# Shaping a Minibinder for an NlpC/P60 Domain-Containing Protein

The target, a metazoan NlpC/P60 domain-containing protein: MASQGKEEAPDRACRDQNEACAETPSLQDAFRIFREKKRRELRERKARDQGREVERDEATLERLRNKFLQTALSYCGVPYARRYHEPDSPTHHAPLFLDCCGLVRRVLRDMKEELGFTVGPWNQAYQFDTLPVALSGPEEMRPGDLVFVSGTYFNEQRKQQRHGMVHVEIWLGDGEKTVGARWQKGRVEIHESYQFVSKSYHSMQYHFRSIDTWLNGICRRLELIAEPLNVSFSPIIL

The 77-residue starting binder: MSEYEEEMREVLEQFLELMRELDASMDISELFEYFDEFIDILEELGHLNEDINREVVRSMFEDILDEYSSSDDDDDQ

Folding the sequences together gives this model.
Amino acid sequence: MASQGKEEAPDRACRDQNEACAETPSLQDAFRIFREKKRRELRERKARDQGREVERDEATLERLRNKFLQTALSYCGVPYARRYHEPDSPTHHAPLFLDCCGLVRRVLRDMKEELGFTVGPWNQAYQFDTLPVALSGPEEMRPGDLVFVSGTYFNEQRKQQRHGMVHVEIWLGDGEKTVGARWQKGRVEIHESYQFVSKSYHSMQYHFRSIDTWLNGICRRLELIAEPLNVSFSPIIL
Amino acid sequence: MSEYEEEMREVLEQFLELMRELDASMDISELFEYFDEFIDILEELGHLNEDINREVVRSMFEDILDEYSSSDDDDDQ
């Protein structure tokens, strides 16, 4: 066709020969320019978030926690699909489908007025990044808390998830039971345990996170929380 | 995928990460408004042409966004 992509990409090596440096800005330079234009918004956002620290009373937190879990349970039976369905999505008119992170995202959006934030189209790896309070195991989990799963895809062509974070489920508070959408089960349902054997990924590890920050209206990446994360693994760096 | 396409993908991922830092509650319409601002910069700096045009870059970004939005835990698609 009109083949004249001008060979601009093929000529990058030739440009590197001329270090006299009337350099064409790189793709990274373009991003840095964009980021610099957004720098004021970033500073204002950070200041606003710091000033919006909200501590809701225990009765409110308990009500919101119960509603979070009950809203998740109301989606039991919804068929599994890996796509999300926003009004402007190509699949908006399809029947409702949820994957694991889609269930969590849907519950957050259902509760946006009470939680005080709206969530973007982000998967379980981002959800993990916004929940900095790590719990040491099942005994510390409360109904509504999240268990995340890290692992490695069997399919080596598949790009690895950030932190290796491949799955998420919601704790029921009854034994090890969870509610979640597993591809292998084909729908949102209650599972007898958060532990399972996946056909998609191996080397699974489990990470338990409190939803208290979300219940207090905070949904952003937080690097410093009072309870230490075990940093020998450093899952948020990947 | 060419080296240039790989570099574009990396930059689009950095853009998406910045948007998450800017506003975790950003809806998809607002996200694409910022995307349009960014693609304008790419165009001004000469990173677009007939083969790598705005529609191609948007398609790449939509693929990345789908990856960031879904668990992607099945093998059969």

The binder's first two helices meet a hydrophobic face formed by target Leu27, Phe31 and Phe34, bordered by basic residues. Its first and third helices approach the target loop containing Trp122, and its acidic tail lies near target Arg82 and Arg158.

All structures and binding outcomes here are computed rather than measured. Each step mutates the best binder so far, called the parent sequence. Residues belong to the binder unless assigned to the target.

## The helical face and its margins

Step 1. According to the model, E50K+D66M+D76E likely has no effect on binding. Met66 settles against target Tyr84, but Lys50 makes no lasting contact and Glu76 only grazes the target. These positions appear peripheral, and the parent sequence stays.

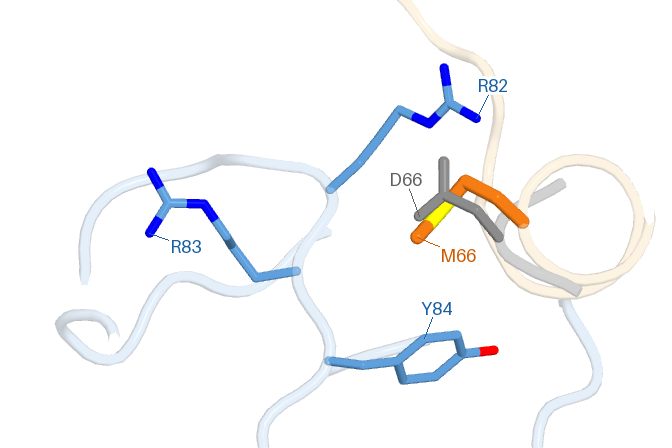
D66M beside target Arg82, Arg83 and Tyr84, with the old side chain gray, the new one orange and target residues blue. In every panel, a dashed line is a polar contact in that particular model; some don't hold up in repeat predictions, and the text doesn't count them.

Step 2. For E3Y+F38Y, the prediction is essentially unchanged binding. Position 3 lies outside the interface, and Tyr38 rests against target Phe31 and Phe34 as phenylalanine does, suggesting that either ring serves. Neither mutation is kept.

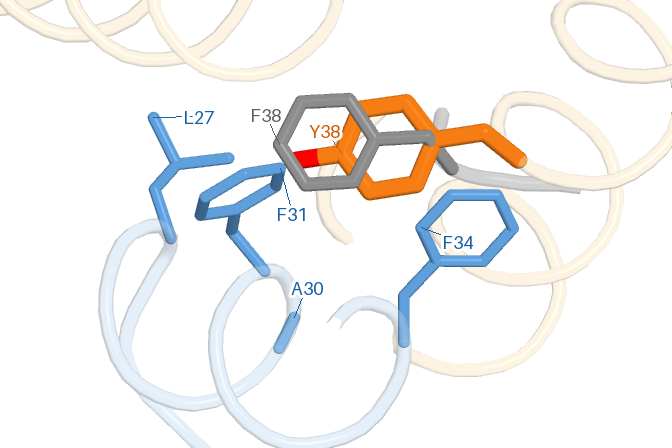
F38Y with target Leu27, Ala30, Phe31 and Phe34.

Step 3. With Y4M+V11T+E37N, predicted binding falls below that of the parent sequence. Position 4 leaves target Leu27, position 11 leaves target Gln28, and neutral Asn37 cannot keep the salt bridge to target Lys38. Lost packing and lost charge pairing may both contribute, and the variant is dropped.

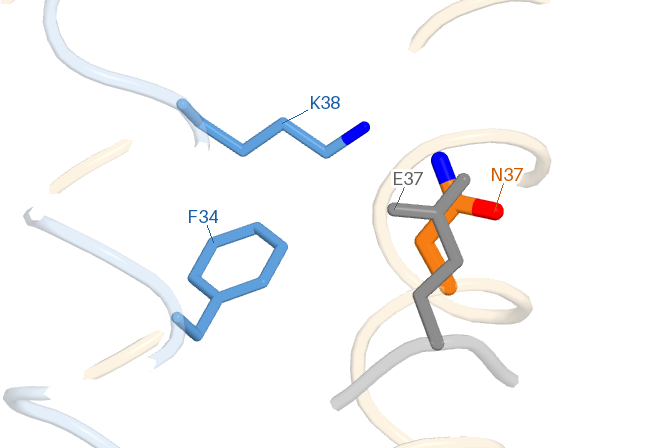
E37N near target Phe34 and Lys38.

## The central loop and neighboring surfaces

Step 4. The A24Y+H47W+L65Y variant is modelled to engage the target less strongly than the parent sequence, and is discarded. Tyr24 gains packing around target Tyr126 and Arg221 and a hydrogen bond to target Asp129, while Trp47 and Tyr65 add contact with target Pro25 and Pro121, respectively. However, Tyr34, Ile41 and Leu45 each lose a contact, so the added bulk may unseat the binder's second helix.

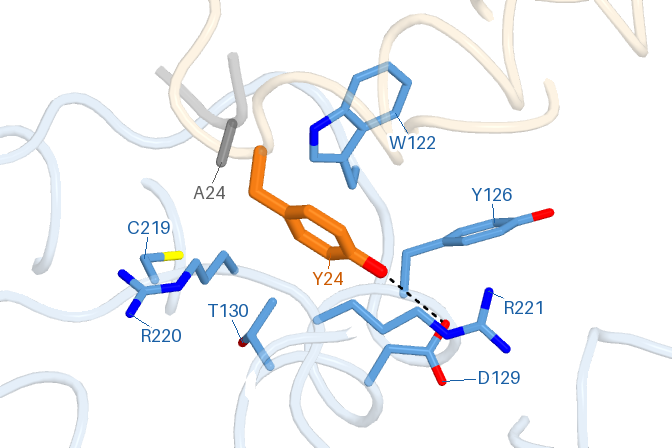
A24Y among target Tyr126, Asp129, Thr130, Cys219 and Arg221.

Step 5. Y68F is predicted to strengthen the interaction. This third-helix residue keeps its backbone hydrogen bond with target Asn123 and now lies against target Trp122. Removing the hydroxyl plausibly lets the ring fit better beside the indole. Phe68 enters the parent sequence.

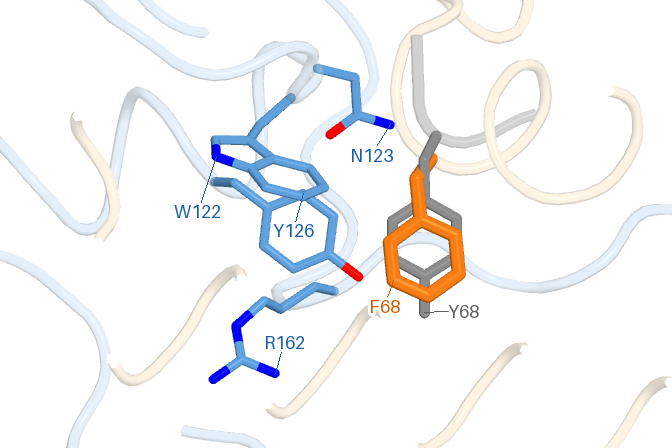
Y68F beside target Trp122, Asn123 and Tyr126.

Step 6. The computed verdict on F38A+D72N is an impaired binder, so the parent sequence stands. In the tail, Asn72 preserves the backbone hydrogen bonds to target Tyr153 and Arg158. Ala38 no longer reaches target Phe31, which also loses Leu18. Thinner hydrophobic packing seems the likelier cause, although the lost charge may matter.

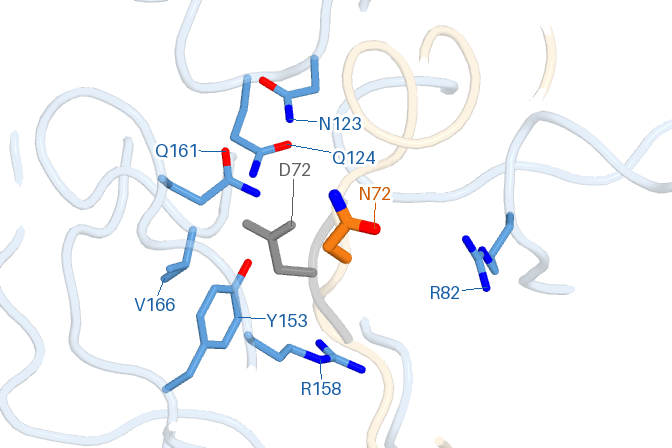
D72N near target Arg82, Tyr153 and Arg158.

Step 7. The model indicates that L18E+R20A likely enhances binding. In the first helix, Glu18 gives up target Phe34 but forms a salt bridge with target Arg39. Ala20 still touches target Trp122 and Tyr126, without placing a positive charge near target Arg162. Either change could suit this basic surface, and both are carried forward.

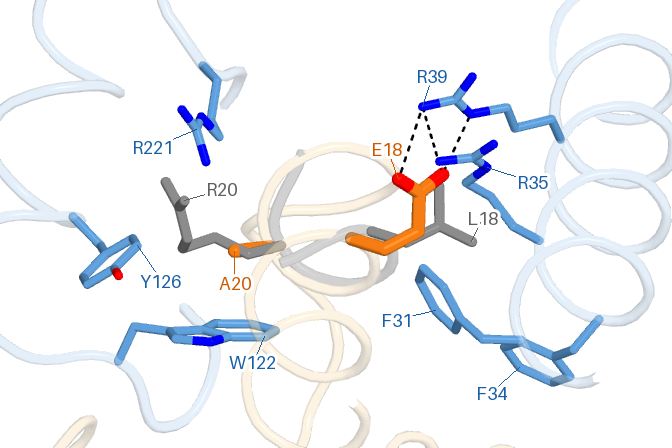
L18E+R20A with target Phe31, Arg35, Arg39, Trp122 and Tyr126.

Step 8. For L31K+L65I+D76W, the prediction is greatly reduced binding. In the parent sequence, which is retained, Leu65 rests on target Pro121, Leu31 brushes it, and Asp76 pairs with target Arg158. The variant cannot be placed reliably on the target, so its contacts offer no explanation.

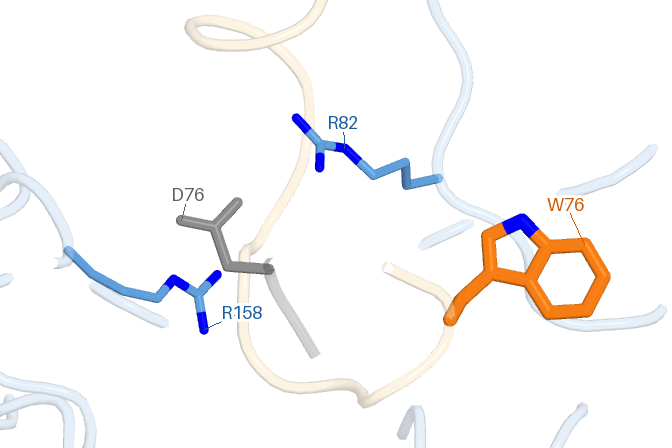
D76W near target Arg82 and Arg158, with the variant superimposed on the earlier design's pose.

## The basic rim and the loop after the first helix

Step 9. With E37K, the binder ranks below the parent sequence in predicted binding. The salt bridge to target Lys38 disappears, and Lys37 merely skims target Phe34. This lone mutation suggests that the basic rim prefers an acidic partner, consistent with step 3. Glu37 stays.

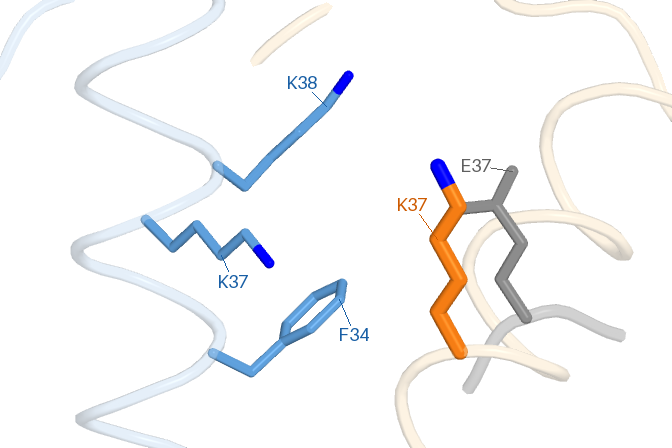
E37K beside target Phe34, Lys37 and Lys38.

Step 10. The E21F+A24P+D66A variant is expected to engage the target more strongly, and becomes the parent sequence. Phe21 removes a negative charge near target Glu223 and leans on target Arg221. Pro24 keeps the backbone hydrogen bond to target Gly120 and nestles against target Thr130, Cys219, Arg220 and Arg221, perhaps stiffening the loop with less bulk than tyrosine. Ala66 forfeits a salt bridge to target Arg82. The three effects cannot be separated.

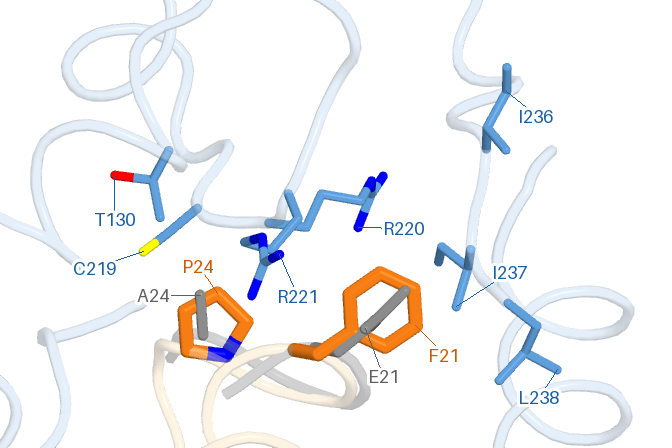
E21F+A24P with target Thr130, Cys219, Arg220 and Arg221.

## The hydrophobic face and the tail

Step 11. F15I+L22F+L45A is predicted to weaken the interaction severely, and is set aside. Ile15 keeps its aromatic partners, but Phe22 loses target Lys38 and Arg39, and Ala45 loses target Ala30. Glu18 and Met19 also slip from target Phe31 and Phe34, respectively. Side-chain shape apparently matters even when every replacement is nonpolar.

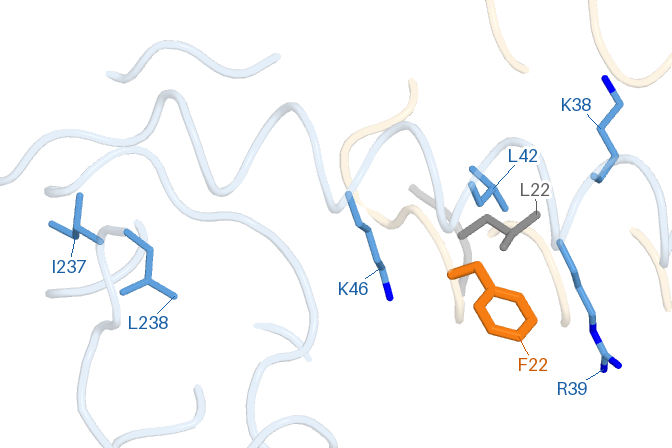
L22F near target Lys38, Arg39 and Leu42.

Step 12. The computed verdict on E18L is an equivalent binder, so Glu18 remains. Restoring leucine trades the salt bridge to target Arg39 for packing against target Phe34. This even exchange points toward R20A as the source of the gain in step 7, although the surrounding sequence has since changed.

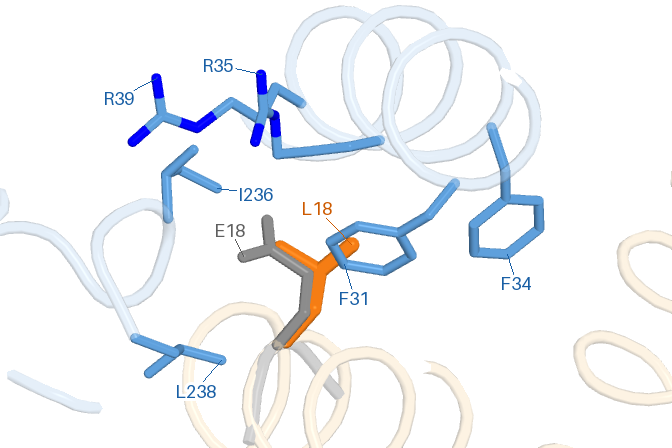
E18L among target Phe31, Phe34, Arg35 and Arg39.

Step 13. By the model's account, E7Q+Y34N+H47L likely enhances binding. Leu47 sheds histidine's hydrogen bonds but stays against target Ser26 and Leu27, where a nonpolar side chain may suit the edge of the hydrophobic face. Asn34 hydrogen-bonds to target Lys38, replacing tyrosine's bond to target Arg45, and Gln7 largely withdraws from target Leu27. Phe21 also gains target Arg39 and Leu224. All three mutations are adopted, with their separate contributions unresolved.

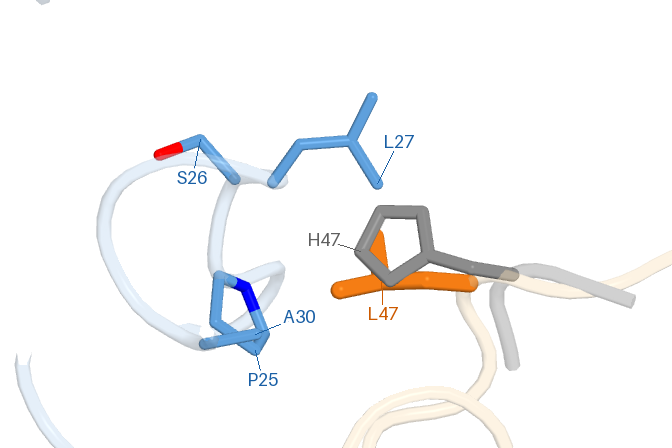
H47L beside target Pro25, Ser26, Leu27 and Ala30.

Step 14. For N34S+S69R+D75Y, the prediction is reduced binding. Ser34 preserves the bond to target Lys38. Arg69, however, loses hydrogen bonds to target Pro121 and Arg105 and brings its positive charge near the latter, while position 75 leaves target Trp183. Repulsion and a looser tail are both plausible causes. The parent sequence is kept.

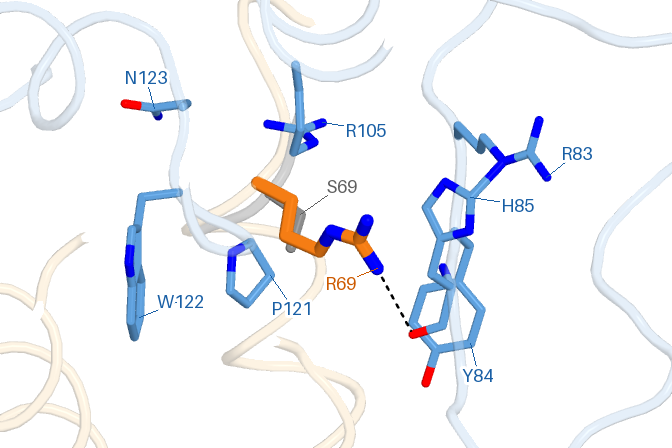
S69R near target Tyr84, Arg105 and Pro121.

Step 15. With Q14E+F38S+L47P, predicted binding ranks far below that of the parent sequence. Glu14 loses the hydrogen bond to target Gln28 and contact with target Phe31. Ser38 offers the hydrophobic face only a small polar group, and Pro47 leaves target Ser26 and Leu27. Together they probably erode the same patch, and none is kept.

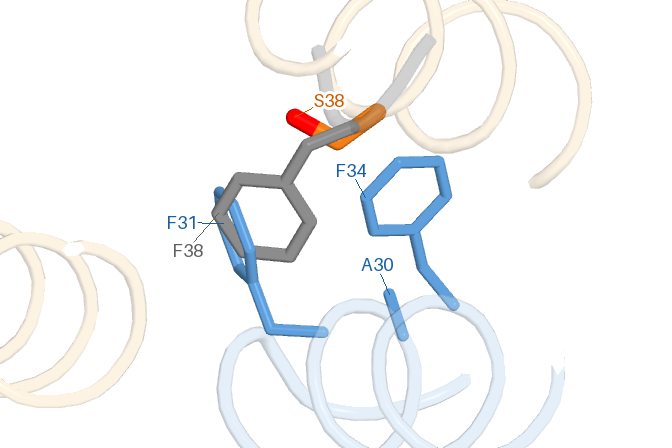
F38S with target Ala30, Phe31 and Phe34.

## The whole interface

The best design comes from step 13. It carries E7Q+L18E+R20A+E21F+A24P+Y34N+H47L+D66A+Y68F and is predicted to bind far better than the starting binder, with a confidently modelled interface.

Its sequence: MSEYEEQMREVLEQFLEEMAFLDPSMDISELFENFDEFIDILEELGLLNEDINREVVRSMFEDILAEFSSSDDDDDQ

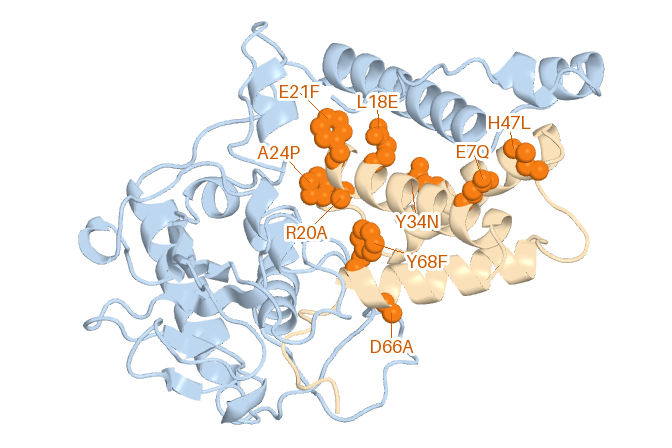
The final complex, with the target pale blue, the binder pale orange and side chains that differ from the start as orange spheres.

The predictions favor full hydrophobic coverage of target Leu27, Ala30, Phe31 and Phe34, supplied by Tyr4, Met8, Val11, Phe15, Ile41, Leu45, Leu47 and an aromatic ring at position 38. Beside target Trp122 they favor phenylalanine at 68 and probably a small neutral residue at 20. Phe21 and Pro24 appear suited to the surface around target Arg221, though they are tested only in combination.

Along the basic surfaces, the predictions favor glutamate at 37, accept glutamate or leucine at 18, and are consistent with keeping Leu22, the hydrogen-bonding Gln14 and Ser69, and an acidic tail. They disfavor lysine at 37. Less directly, grouped mutations caution against arginine at 20 or 69, small residues at 38 or 45, proline at 47, and large aromatics introduced together at 24, 47 and 65.